Designing an antibody against an archaeal L-threonylcarbamoyladenylate synthase

Target sequence: MNLDISESLSSLKSGGIIIYPTDTVYGLGADIHSETAVEKIHTLKERSSKEKPISILLKKEWIPDYTDLSELAEKRVEELLPGPYTLVLKKTDKVPVWIANQDYVGIRVIDTIVVNELLDKFSSPITTTSANLRGAPPPKSIEEIPDAIINSVDSIIDTGPIISKGPSTVIKINEKEEVLR

Starting antibody Fv, with VH and VL each numbered sequentially: VH: EVQLQESGPSLVKPSQTLSLTCSVTGDSVINRPWSWIRKFPGNKLEYMGYIRSNGTLYYHPSLKSRISITRDTSKNQHYLQLSSVTTEDTATYYCANINLDYWGEGTLVTVSA VL: DIVLTQSPATLSVTPGDSVSLSCRASQSVLLFLHWYQQKSHESPRLLIKYAKILASGIPSRFSGSGSGTDFTLSINSVETEDFGMYFCQQTYSRSQTFGGGTKLEIK

Predicted complex (target, then binder):
Amino acid sequence: MNLDISESLSSLKSGGIIIYPTDTVYGLGADIHSETAVEKIHTLKERSSKEKPISILLKKEWIPDYTDLSELAEKRVEELLPGPYTLVLKKTDKVPVWIANQDYVGIRVIDTIVVNELLDKFSSPITTTSANLRGAPPPKSIEEIPDAIINSVDSIIDTGPIISKGPSTVIKINEKEEVLR
Amino acid sequence: EVQLQESGPSLVKPSQTLSLTCSVTGDSVINRPWSWIRKFPGNKLEYMGYIRSNGTLYYHPSLKSRISITRDTSKNQHYLQLSSVTTEDTATYYCANINLDYWGEGTLVTVSA
Amino acid sequence: DIVLTQSPATLSVTPGDSVSLSCRASQSVLLFLHWYQQKSHESPRLLIKYAKILASGIPSRFSGSGSGTDFTLSINSVETEDFGMYFCQQTYSRSQTFGGGTKLEIK
């Protein structure tokens, strides 16, 4: 399959919002360093900026720049990622406050052709949250994404239906480990 | 700074095809979706449709049989064609981005015998 | 299509007055409601996006409120450059629509 992400890269660099496929569902992506783009995602998801942090999608080798890994966390990163896990880890100051305003940030490492190409060429983390309205099932195809979200995004990467078992397992790790979902 | 400029004829006869050009500066036509909107006499606005960077189209259902939106990335332009026009198509035509935060200056097109 | 009804059709005020313009949707559009200003011989200008968010470069005397079906654009202490047409727009449905407009004019 010839994958062309040039429009989505241009959108991300311009502070826009993209729809992109992950290993589980279609997600909403924005440059984590663009406050206006991230706040637009909060608005589309009907969340206040005071609510829970948005998880970030990054390459495995970028984790030390964005997180302050305990010995346990370092071990679990090596064991679980890439994989269907969201690890809630202690963040560094490189994670903007509009992403996470407390000490922790959720991270994902996703090994798919689209995500790898996006991150390789964009060279910065992006947001990872489902492309749905609050309370709706996360979408596994473009057809399941509400028109209101379609009308609001700058670029769409459509790879057809995603086949997956369900959402990621969420684990908080520092000196000890706690499964949150 | 993104700037948009419409161009084309100001007078079109009924049954002809209205053809307009939107020239984009300060941005690329591949960076975001581009829209056409028209304003009728009497201050009524109608969202006509858009073209996305990947070529995906949306047309308002009332126009679907008559409207065509295309682009030329080498000229950094996008285009509106509206076939079989009537006097009811007299309006000021605007190009804009999909979020409507950048608008062209608009061009009045009169459809008259 | 979702119908947006704006009221009043015309609002005559003196500079310095504070005003509120109404937009009512025929069904819920959640937060997907936007406000535009258009002065004579100018293109529309985005004022408020997603019901409440001030667009870039818009003076803070403009504000928006509401969700669902009932929305309000407020102008605190109207200035002479504020006279013109005001339109609401919904992007909730695929067939995006505009309201009929409110004319803000000098008394």
């Amino acid at each position: 399959m010839n994958l062309d992400i040039s429009e989505s890269l241009s959108s991300l660099k311009s502070g826009g919002i993209i729809i992109y496929p992950t290993d589980t569902v279609y997600g909403l992506g924005a440059d984590i360093h663009s406050e206006t783009a991230v706040e637009k995602i909060h608005t589309l998801k009907e969340r206040s900026s005071k609510e829970k942090p948005i998880s970030i999608l990054l390459k495995k080798e970028w984790i030390p720049d964005y997180t302050d890994l305990s010995e346990l966390a370092e071990k679990r990163v090596e064991e679980l990622l890439p994989g269907p896990y969201t690890l809630v880890l202690k963040k560094t100051d490189k994670v903007p406050v509009w992403i996470a305003n407390q000490d922790y940030v959720g991270i994902r490492v996703i090994d798919t052709i689209v995500v790898n190409e996006l991150l390789d060429k964009f060279s910065s983390p992006i947001t990872t949250t489902s492309a749905n309205l609050r309370g709706a099932p996360p979408p596994k195809s473009i057809e399941e994404i509400p028109d209101a979200i379609i009308n609001s995004v700058d670029s769409i990467i459509d790879t057809g239906p995603i086949i997956s078992k369900g959402p990621s397992t969420v684990i908080k790790i520092n000196e000890k480990e706690e499964v949150l979902r | 700074e993104v700037q948009l400029q419409e161009s084309g004829p100001s007078l079109v006869k009924p049954s002809q095809t209205l053809s307009l050009t939107c020239s984009v500066t300060g941005d690329s036509v591949i960076n975001r979706p581009w829209s056409w909107i028209r304003k009728f006499p009497g201050n009524k606005l109608e969202y006509m449709g858009y073209i996305r960077s990947n070529g995906t189209l949306y047309y308002h259902p009332s126009l679907k049989s008559r409207i065509s939106i295309t682009r030329d990335t080498s000229k950094n332009q996008h285009y509106l064609q509206l076939s079989s026009v009537t006097t009811e198509d007299t309006a000021t035509y605007y190009c804009a981005n999909i979020n409507l935060d950048y608008w062209g200056e608009g061009t009045l097109v009169t459809v008259s015998a | 299509d979702i119908v947006l009804t704006q009221s009043p059709a015309t609002l005559s005020v003196t500079p310095g007055d504070s005003v509120s313009l109404s937009c009512r949707a025929s069904q819920s559009v959640l937060l997907f409601l936007h406000w535009y200003q258009q002065k004579s011989h100018e293109s529309p200008r985005l004022l408020i996006k997603y019901a409440k968010i001030l667009a870039s470069g818009i003076p803070s005397r403009f504000s928006g409120s509401g969700s669902g079906t009932d929305f309000t654009l407020s102008i605190n202490s109207v200035e002479t450059e504020d006279f013109g047409m005001y339109f609401c727009q919904q992007t909730y449905s695929r067939s995006q629509t505009f309201g009929g407009g409110t004319k803000l004019e000098i008394k």

All structures and binding effects described here are predicted by computation, not measured in a laboratory.

What happens with VH Asn99→Gln? This CDR-H3 asparagine only grazes the target's Lys40, Asn151, Ser152 and Asp154. Predicted affinity decreases. Glutamine forms a hydrogen bond to Asp154, but its extra length may fit poorly here.

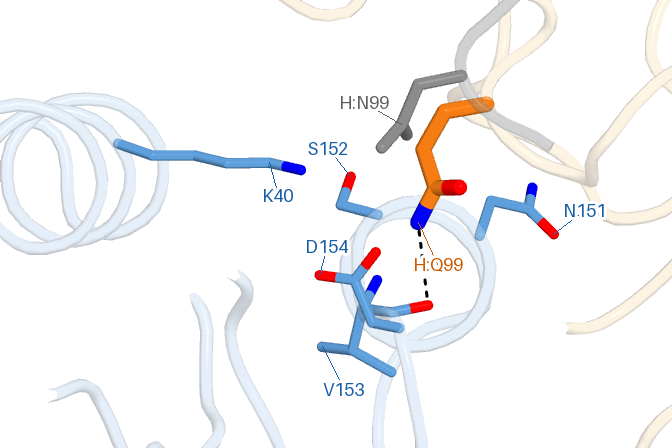
VH Asn99→Gln near the target's Lys40, Asn151 and Asp154, with the old side chain gray, the new one orange and target residues blue. Here and below, any dashes link polar atoms that lie close in one sampled model; the discussion ignores those that don't recur across predictions.

How does VL Leu30→Ser fare? The leucine, in CDR-L1, brushes the target's Glu46 and Leu133. The candidate comes out behind in the prediction. Serine hydrogen-bonds to Glu46, but such a bond may gain little over the ones both groups could make with water.

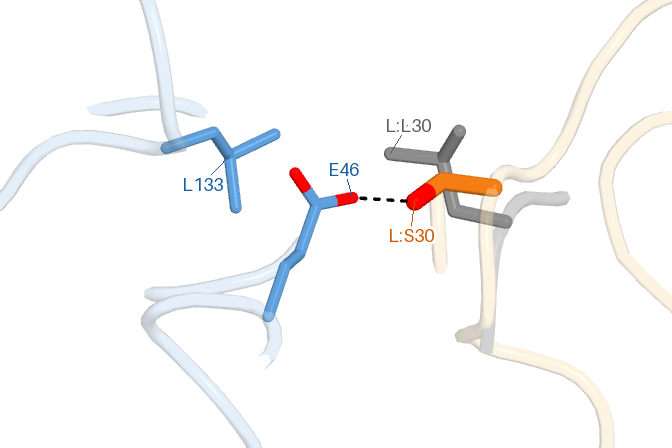
VL Leu30→Ser beside the target's Glu46 and Leu133.

Can leucine stand in for a ring, in VL Phe32→Leu? The CDR-L1 phenylalanine rests against the target's Leu44, Leu133 and Ala148. This is a far poorer predicted binder. Leucine keeps Leu44 and Ala148 but loses Leu133, and despite new contacts nearby, VL Tyr50 loses its hold on the target's Leu44 and Ser152. The ring probably spans this hydrophobic patch and steadies its neighbours.

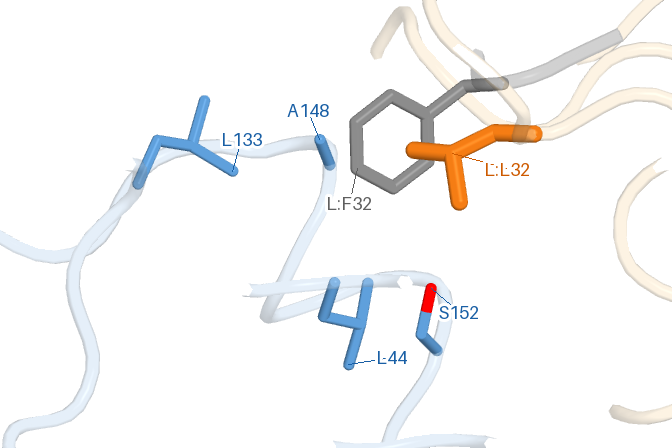
VL Phe32→Leu among the target's Leu44, Leu133 and Ala148.

What does removing one methyl group do, in VL Thr91→Ser? This CDR-L3 residue makes a backbone hydrogen bond with the target's Asn151. Predicted affinity increases, and the candidate becomes the running best. The bond remains, and the contacts change elsewhere: VH Ile30 meets the target's Ser10, VH Arg32 engages Ser14 and Asp154, and VL Tyr50 leaves Lys40. The smaller side chain may let the antibody settle differently.

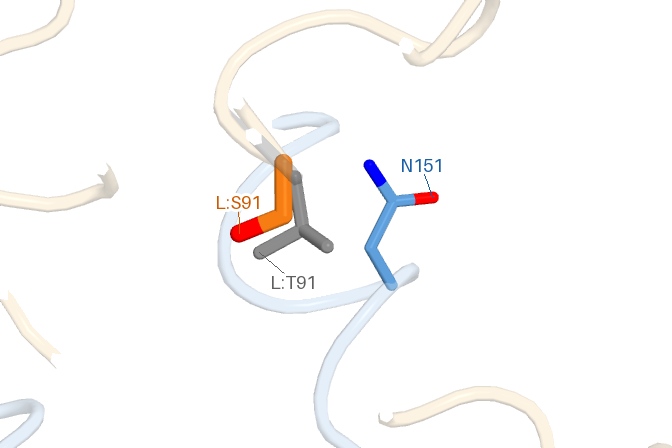
VL Thr91→Ser next to the target's Asn151.

With Ser91 in place, what about VH Asn99→Arg? The asparagine lightly contacts the target's Lys40, Asn151 and Ser152. The candidate falls behind the running best in the prediction. Arginine gains a salt bridge to Asp154 and a hydrogen bond to the Ser152 backbone, but brings positive charge close to Lys40. Since uncharged glutamine also lost ground, length may matter as well as repulsion.

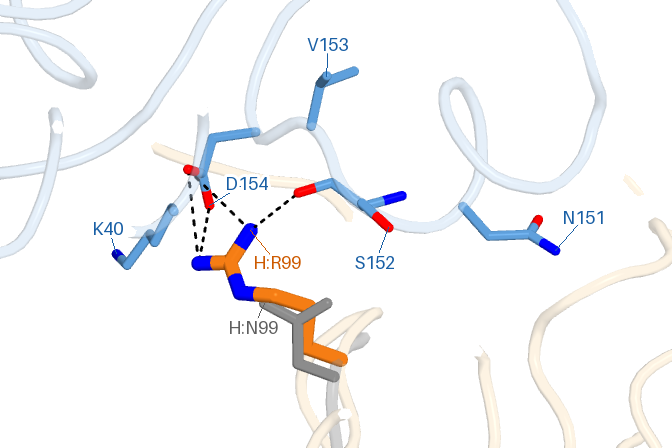
VH Asn99→Arg near the target's Lys40, Ser152 and Asp154.

How is VL Tyr50→Arg received? The CDR-L2 tyrosine lies against Thr43 and Leu44 on a target helix. Predicted affinity decreases sharply. Arginine touches both and hydrogen-bonds to their backbone, while VH Arg32 ends up near the like-charged Lys40 of the target. A flexible, charged chain probably covers this surface less well than a flat ring.

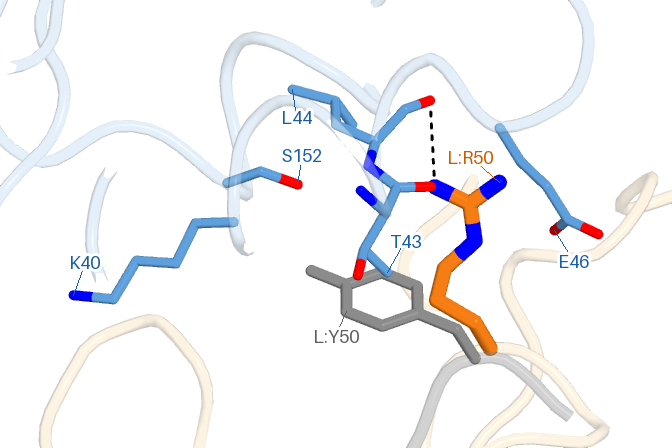
VL Tyr50→Arg by the target's Lys40, Thr43 and Leu44.

What comes of VH Ser53→Phe? This CDR-H2 serine sits against the target's Glu7. The result is a poorer predicted binder. Phenylalanine also contacts Glu7, but VH Ile30, Asn31 and Arg32 each lose an interaction, with the target's Ser10, Ser11 and Asp154 respectively. The bulk seems to disturb neighbouring CDR-H1.

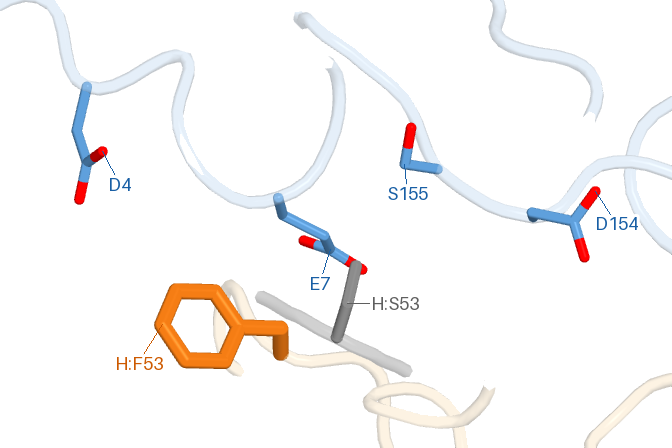
VH Ser53→Phe near the target's Glu7 and Asp154.

And VH Ser53→Gly, which removes the side chain that meets the target's Glu7? It comes out ahead in the prediction and joins VL Ser91 in the running best. Glycine itself hardly reaches Glu7, but VH Asn54 now nestles against it. Extra room or backbone freedom probably lets the loop approach more closely.

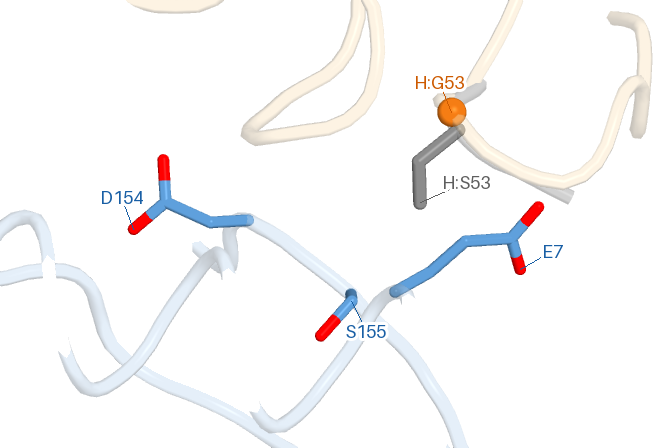
VH Ser53→Gly near the target's Glu7 and Asp154.

What follows from VH Asn31→Ala? In CDR-H1, the asparagine hydrogen-bonds to the target's Ser10, touches Ser10 and Ser14, and makes a backbone hydrogen bond with Ser11. Predicted affinity is essentially unchanged, so asparagine stays. Alanine keeps only the Ser10 contact and the Ser11 bond, suggesting that the amide adds little.

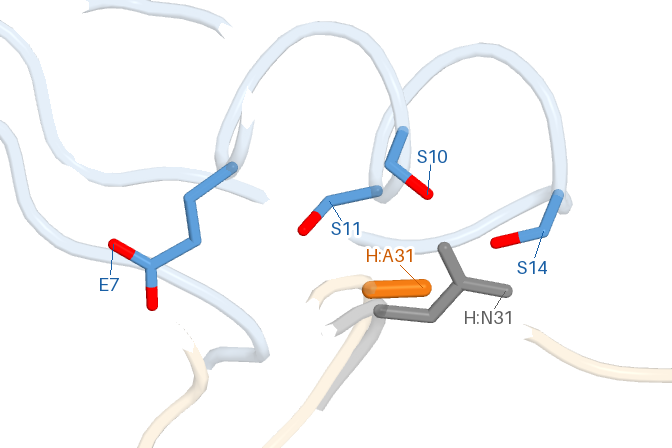
VH Asn31→Ala beside the target's Ser10, Ser11 and Ser14.

How does VL Leu30→Ser do in the current running best, where leucine just skims the target's Leu133? This time the prediction is about level, and the edit is not kept. Serine again hydrogen-bonds to Glu46, without benefit. The contacts do not explain why the earlier penalty disappears.

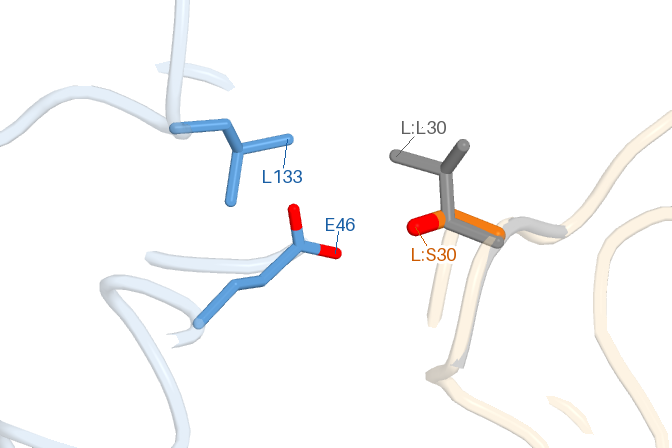
VL Leu30→Ser with the target's Glu46 and Leu133.

What about VH Asn31→Gly, removing the side chain that contacts the target's Ser10 and Ser14? Predicted affinity decreases. The backbone bond with Ser11 survives, but the Ser10 contact goes, and VH Arg32 no longer leans on the target's Asp154. Since alanine was tolerated, a single side-chain carbon may be enough to meet Ser10 and steady the loop.

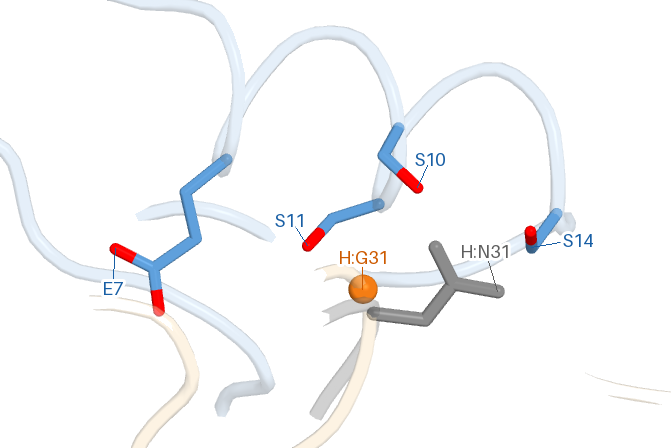
VH Asn31→Gly beside the target's Ser10, Ser11 and Ser14.

How does VL Tyr50→Arg fare alongside VH Gly53? The tyrosine still covers the target's Thr43 and Leu44. The candidate is again a poorer predicted binder, though by a smaller margin. Arginine holds Thr43 and forms a salt bridge with Glu46, but leaves Leu44. VH Asn99 loses a hydrogen bond to the target's Lys40, and VH Arg32 again nears that lysine. The salt bridge apparently cannot make up for these changes.

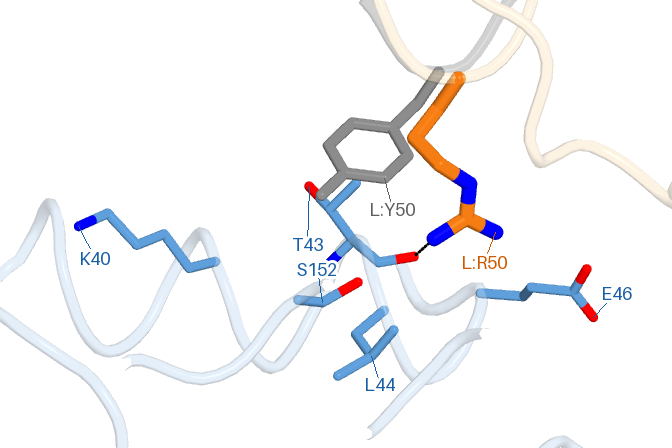
VL Tyr50→Arg by the target's Thr43, Leu44 and Glu46.

Does VH Val29→Ile matter? This CDR-H1 valine has no lasting contact with the target. Predicted affinity holds steady, and valine is retained. Isoleucine makes no lasting contact either, which probably explains the indifference.

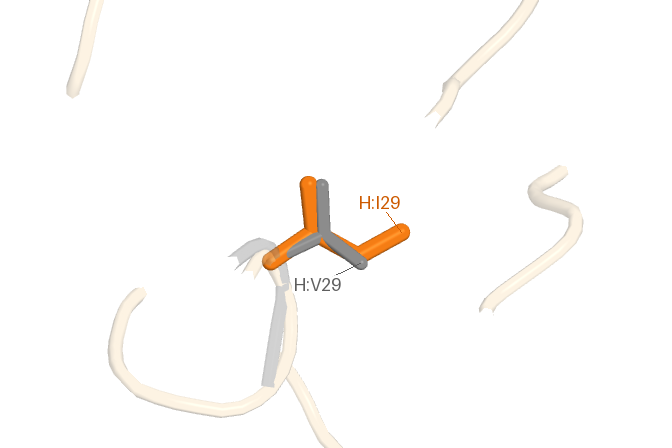
VH Val29→Ile, with no target residue close enough to be drawn.

Next door, what does VH Ile30→Leu do? The isoleucine touches the target's Ser10. The two designs are roughly even in the prediction, so the running best stands. Leucine reaches Glu7 as well as Ser10, but a hydrocarbon chain probably gains little from such polar partners.

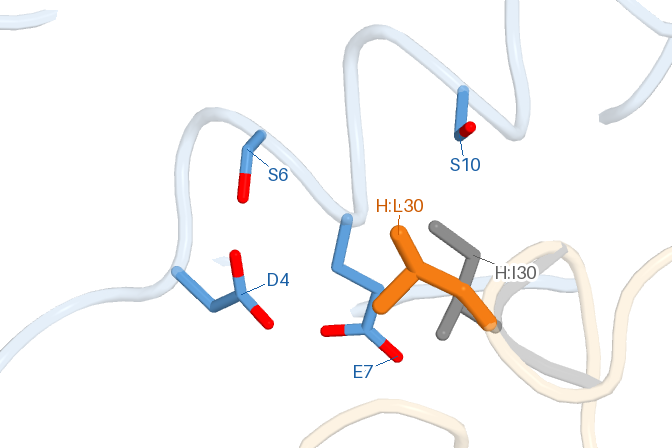
VH Ile30→Leu near the target's Glu7 and Ser10.

How does a ring fare in VH Asn31→Phe, replacing the asparagine that engages the target's Ser10, Ser11 and Ser14? It comes out behind in the prediction. Phenylalanine contacts Glu7 and Ser10 but loses both hydrogen bonds, and VH Arg32, Asn54 and Ile98 each give up a contact. The ring is probably too large to keep the loop seated as asparagine and alanine do.

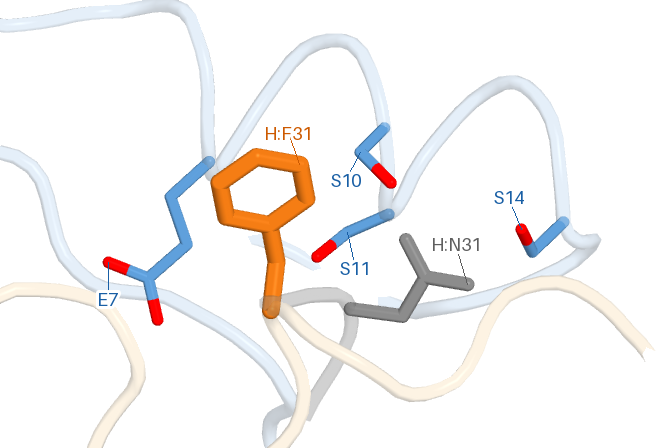
VH Asn31→Phe near the target's Glu7, Ser10, Ser11 and Ser14.

What of VL Tyr50→Leu, which sets an aliphatic group where the ring meets the target's Thr43 and Leu44? Predicted affinity decreases. Leucine touches only Thr43, and VL Phe32 also loses Leu44. Taken with the arginine candidates, this suggests that the ring's broad shape matters, beyond simple hydrophobicity.

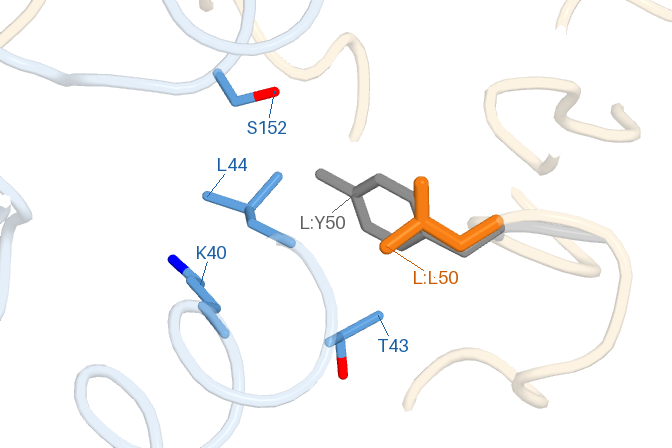
VL Tyr50→Leu by the target's Thr43 and Leu44.

What happens when VH Gly53→Lys puts a positive charge where glycine only brushes the target's Glu7? The candidate is a much poorer predicted binder. Lysine touches Glu7 without forming a salt bridge. VH Asn54 loses its close fit to Glu7, and as with phenylalanine, VH Asn31 and Arg32 lose interactions with the target's Ser11 and Asp154. Space appears to count for more than charge here.

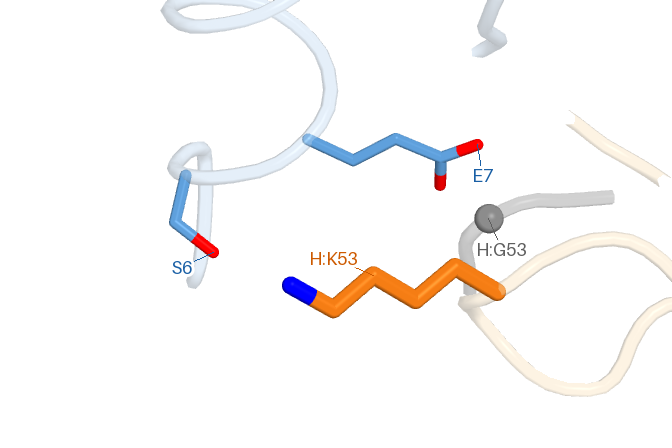
VH Gly53→Lys near the target's Ser6 and Glu7.

The overall best design carries VL Thr91→Ser/VH Ser53→Gly. It is a far better predicted binder than the start, and its interface is modelled with confidence.

Final sequences: VH: EVQLQESGPSLVKPSQTLSLTCSVTGDSVINRPWSWIRKFPGNKLEYMGYIRGNGTLYYHPSLKSRISITRDTSKNQHYLQLSSVTTEDTATYYCANINLDYWGEGTLVTVSA VL: DIVLTQSPATLSVTPGDSVSLSCRASQSVLLFLHWYQQKSHESPRLLIKYAKILASGIPSRFSGSGSGTDFTLSINSVETEDFGMYFCQQSYSRSQTFGGGTKLEIK

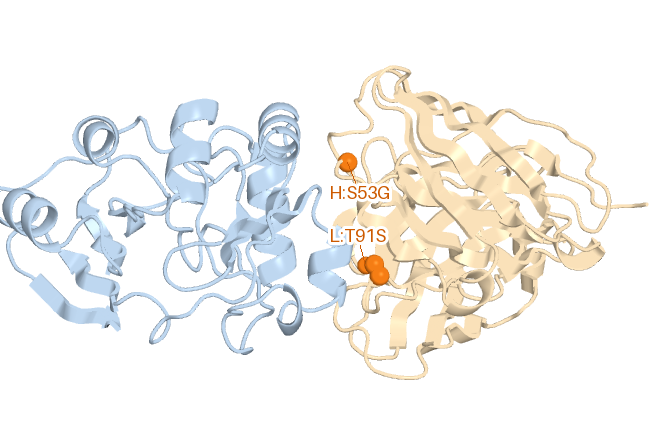
The final complex, with the target pale blue, the binder pale orange and the side chains that differ from the start as orange spheres.

So what does this target want? The predictions favor aromatic rings at VL 32, over the target's Leu44, Leu133 and Ala148, and at VL 50, over Thr43 and Leu44. They favor small residues at two sites: serine at VL 91, beside the target's Asn151, and glycine at VH 53, beside Glu7. VH 31 does best with a modest side chain, asparagine or alanine, against the target's Ser10, and VH 99 with asparagine near Lys40.

Around these positions lies a polar network that the edits did not directly test. VH Arg32 and VL Arg94 form salt bridges with the target's Asp154 and Asp147, VH Arg52 hydrogen-bonds to the backbone of its Ile150 and Val153, and the CDR-L3 backbone bonds with its Ala148 and Asn151.

The predictions argue against replacing either ring with leucine, arginine at VL 50, bulk at VH 31 or 53, glycine at VH 31, and longer side chains at VH 99. No hydrogen bond or salt bridge added by a new side chain raised predicted affinity, whereas both edits that did raise it made a side chain smaller.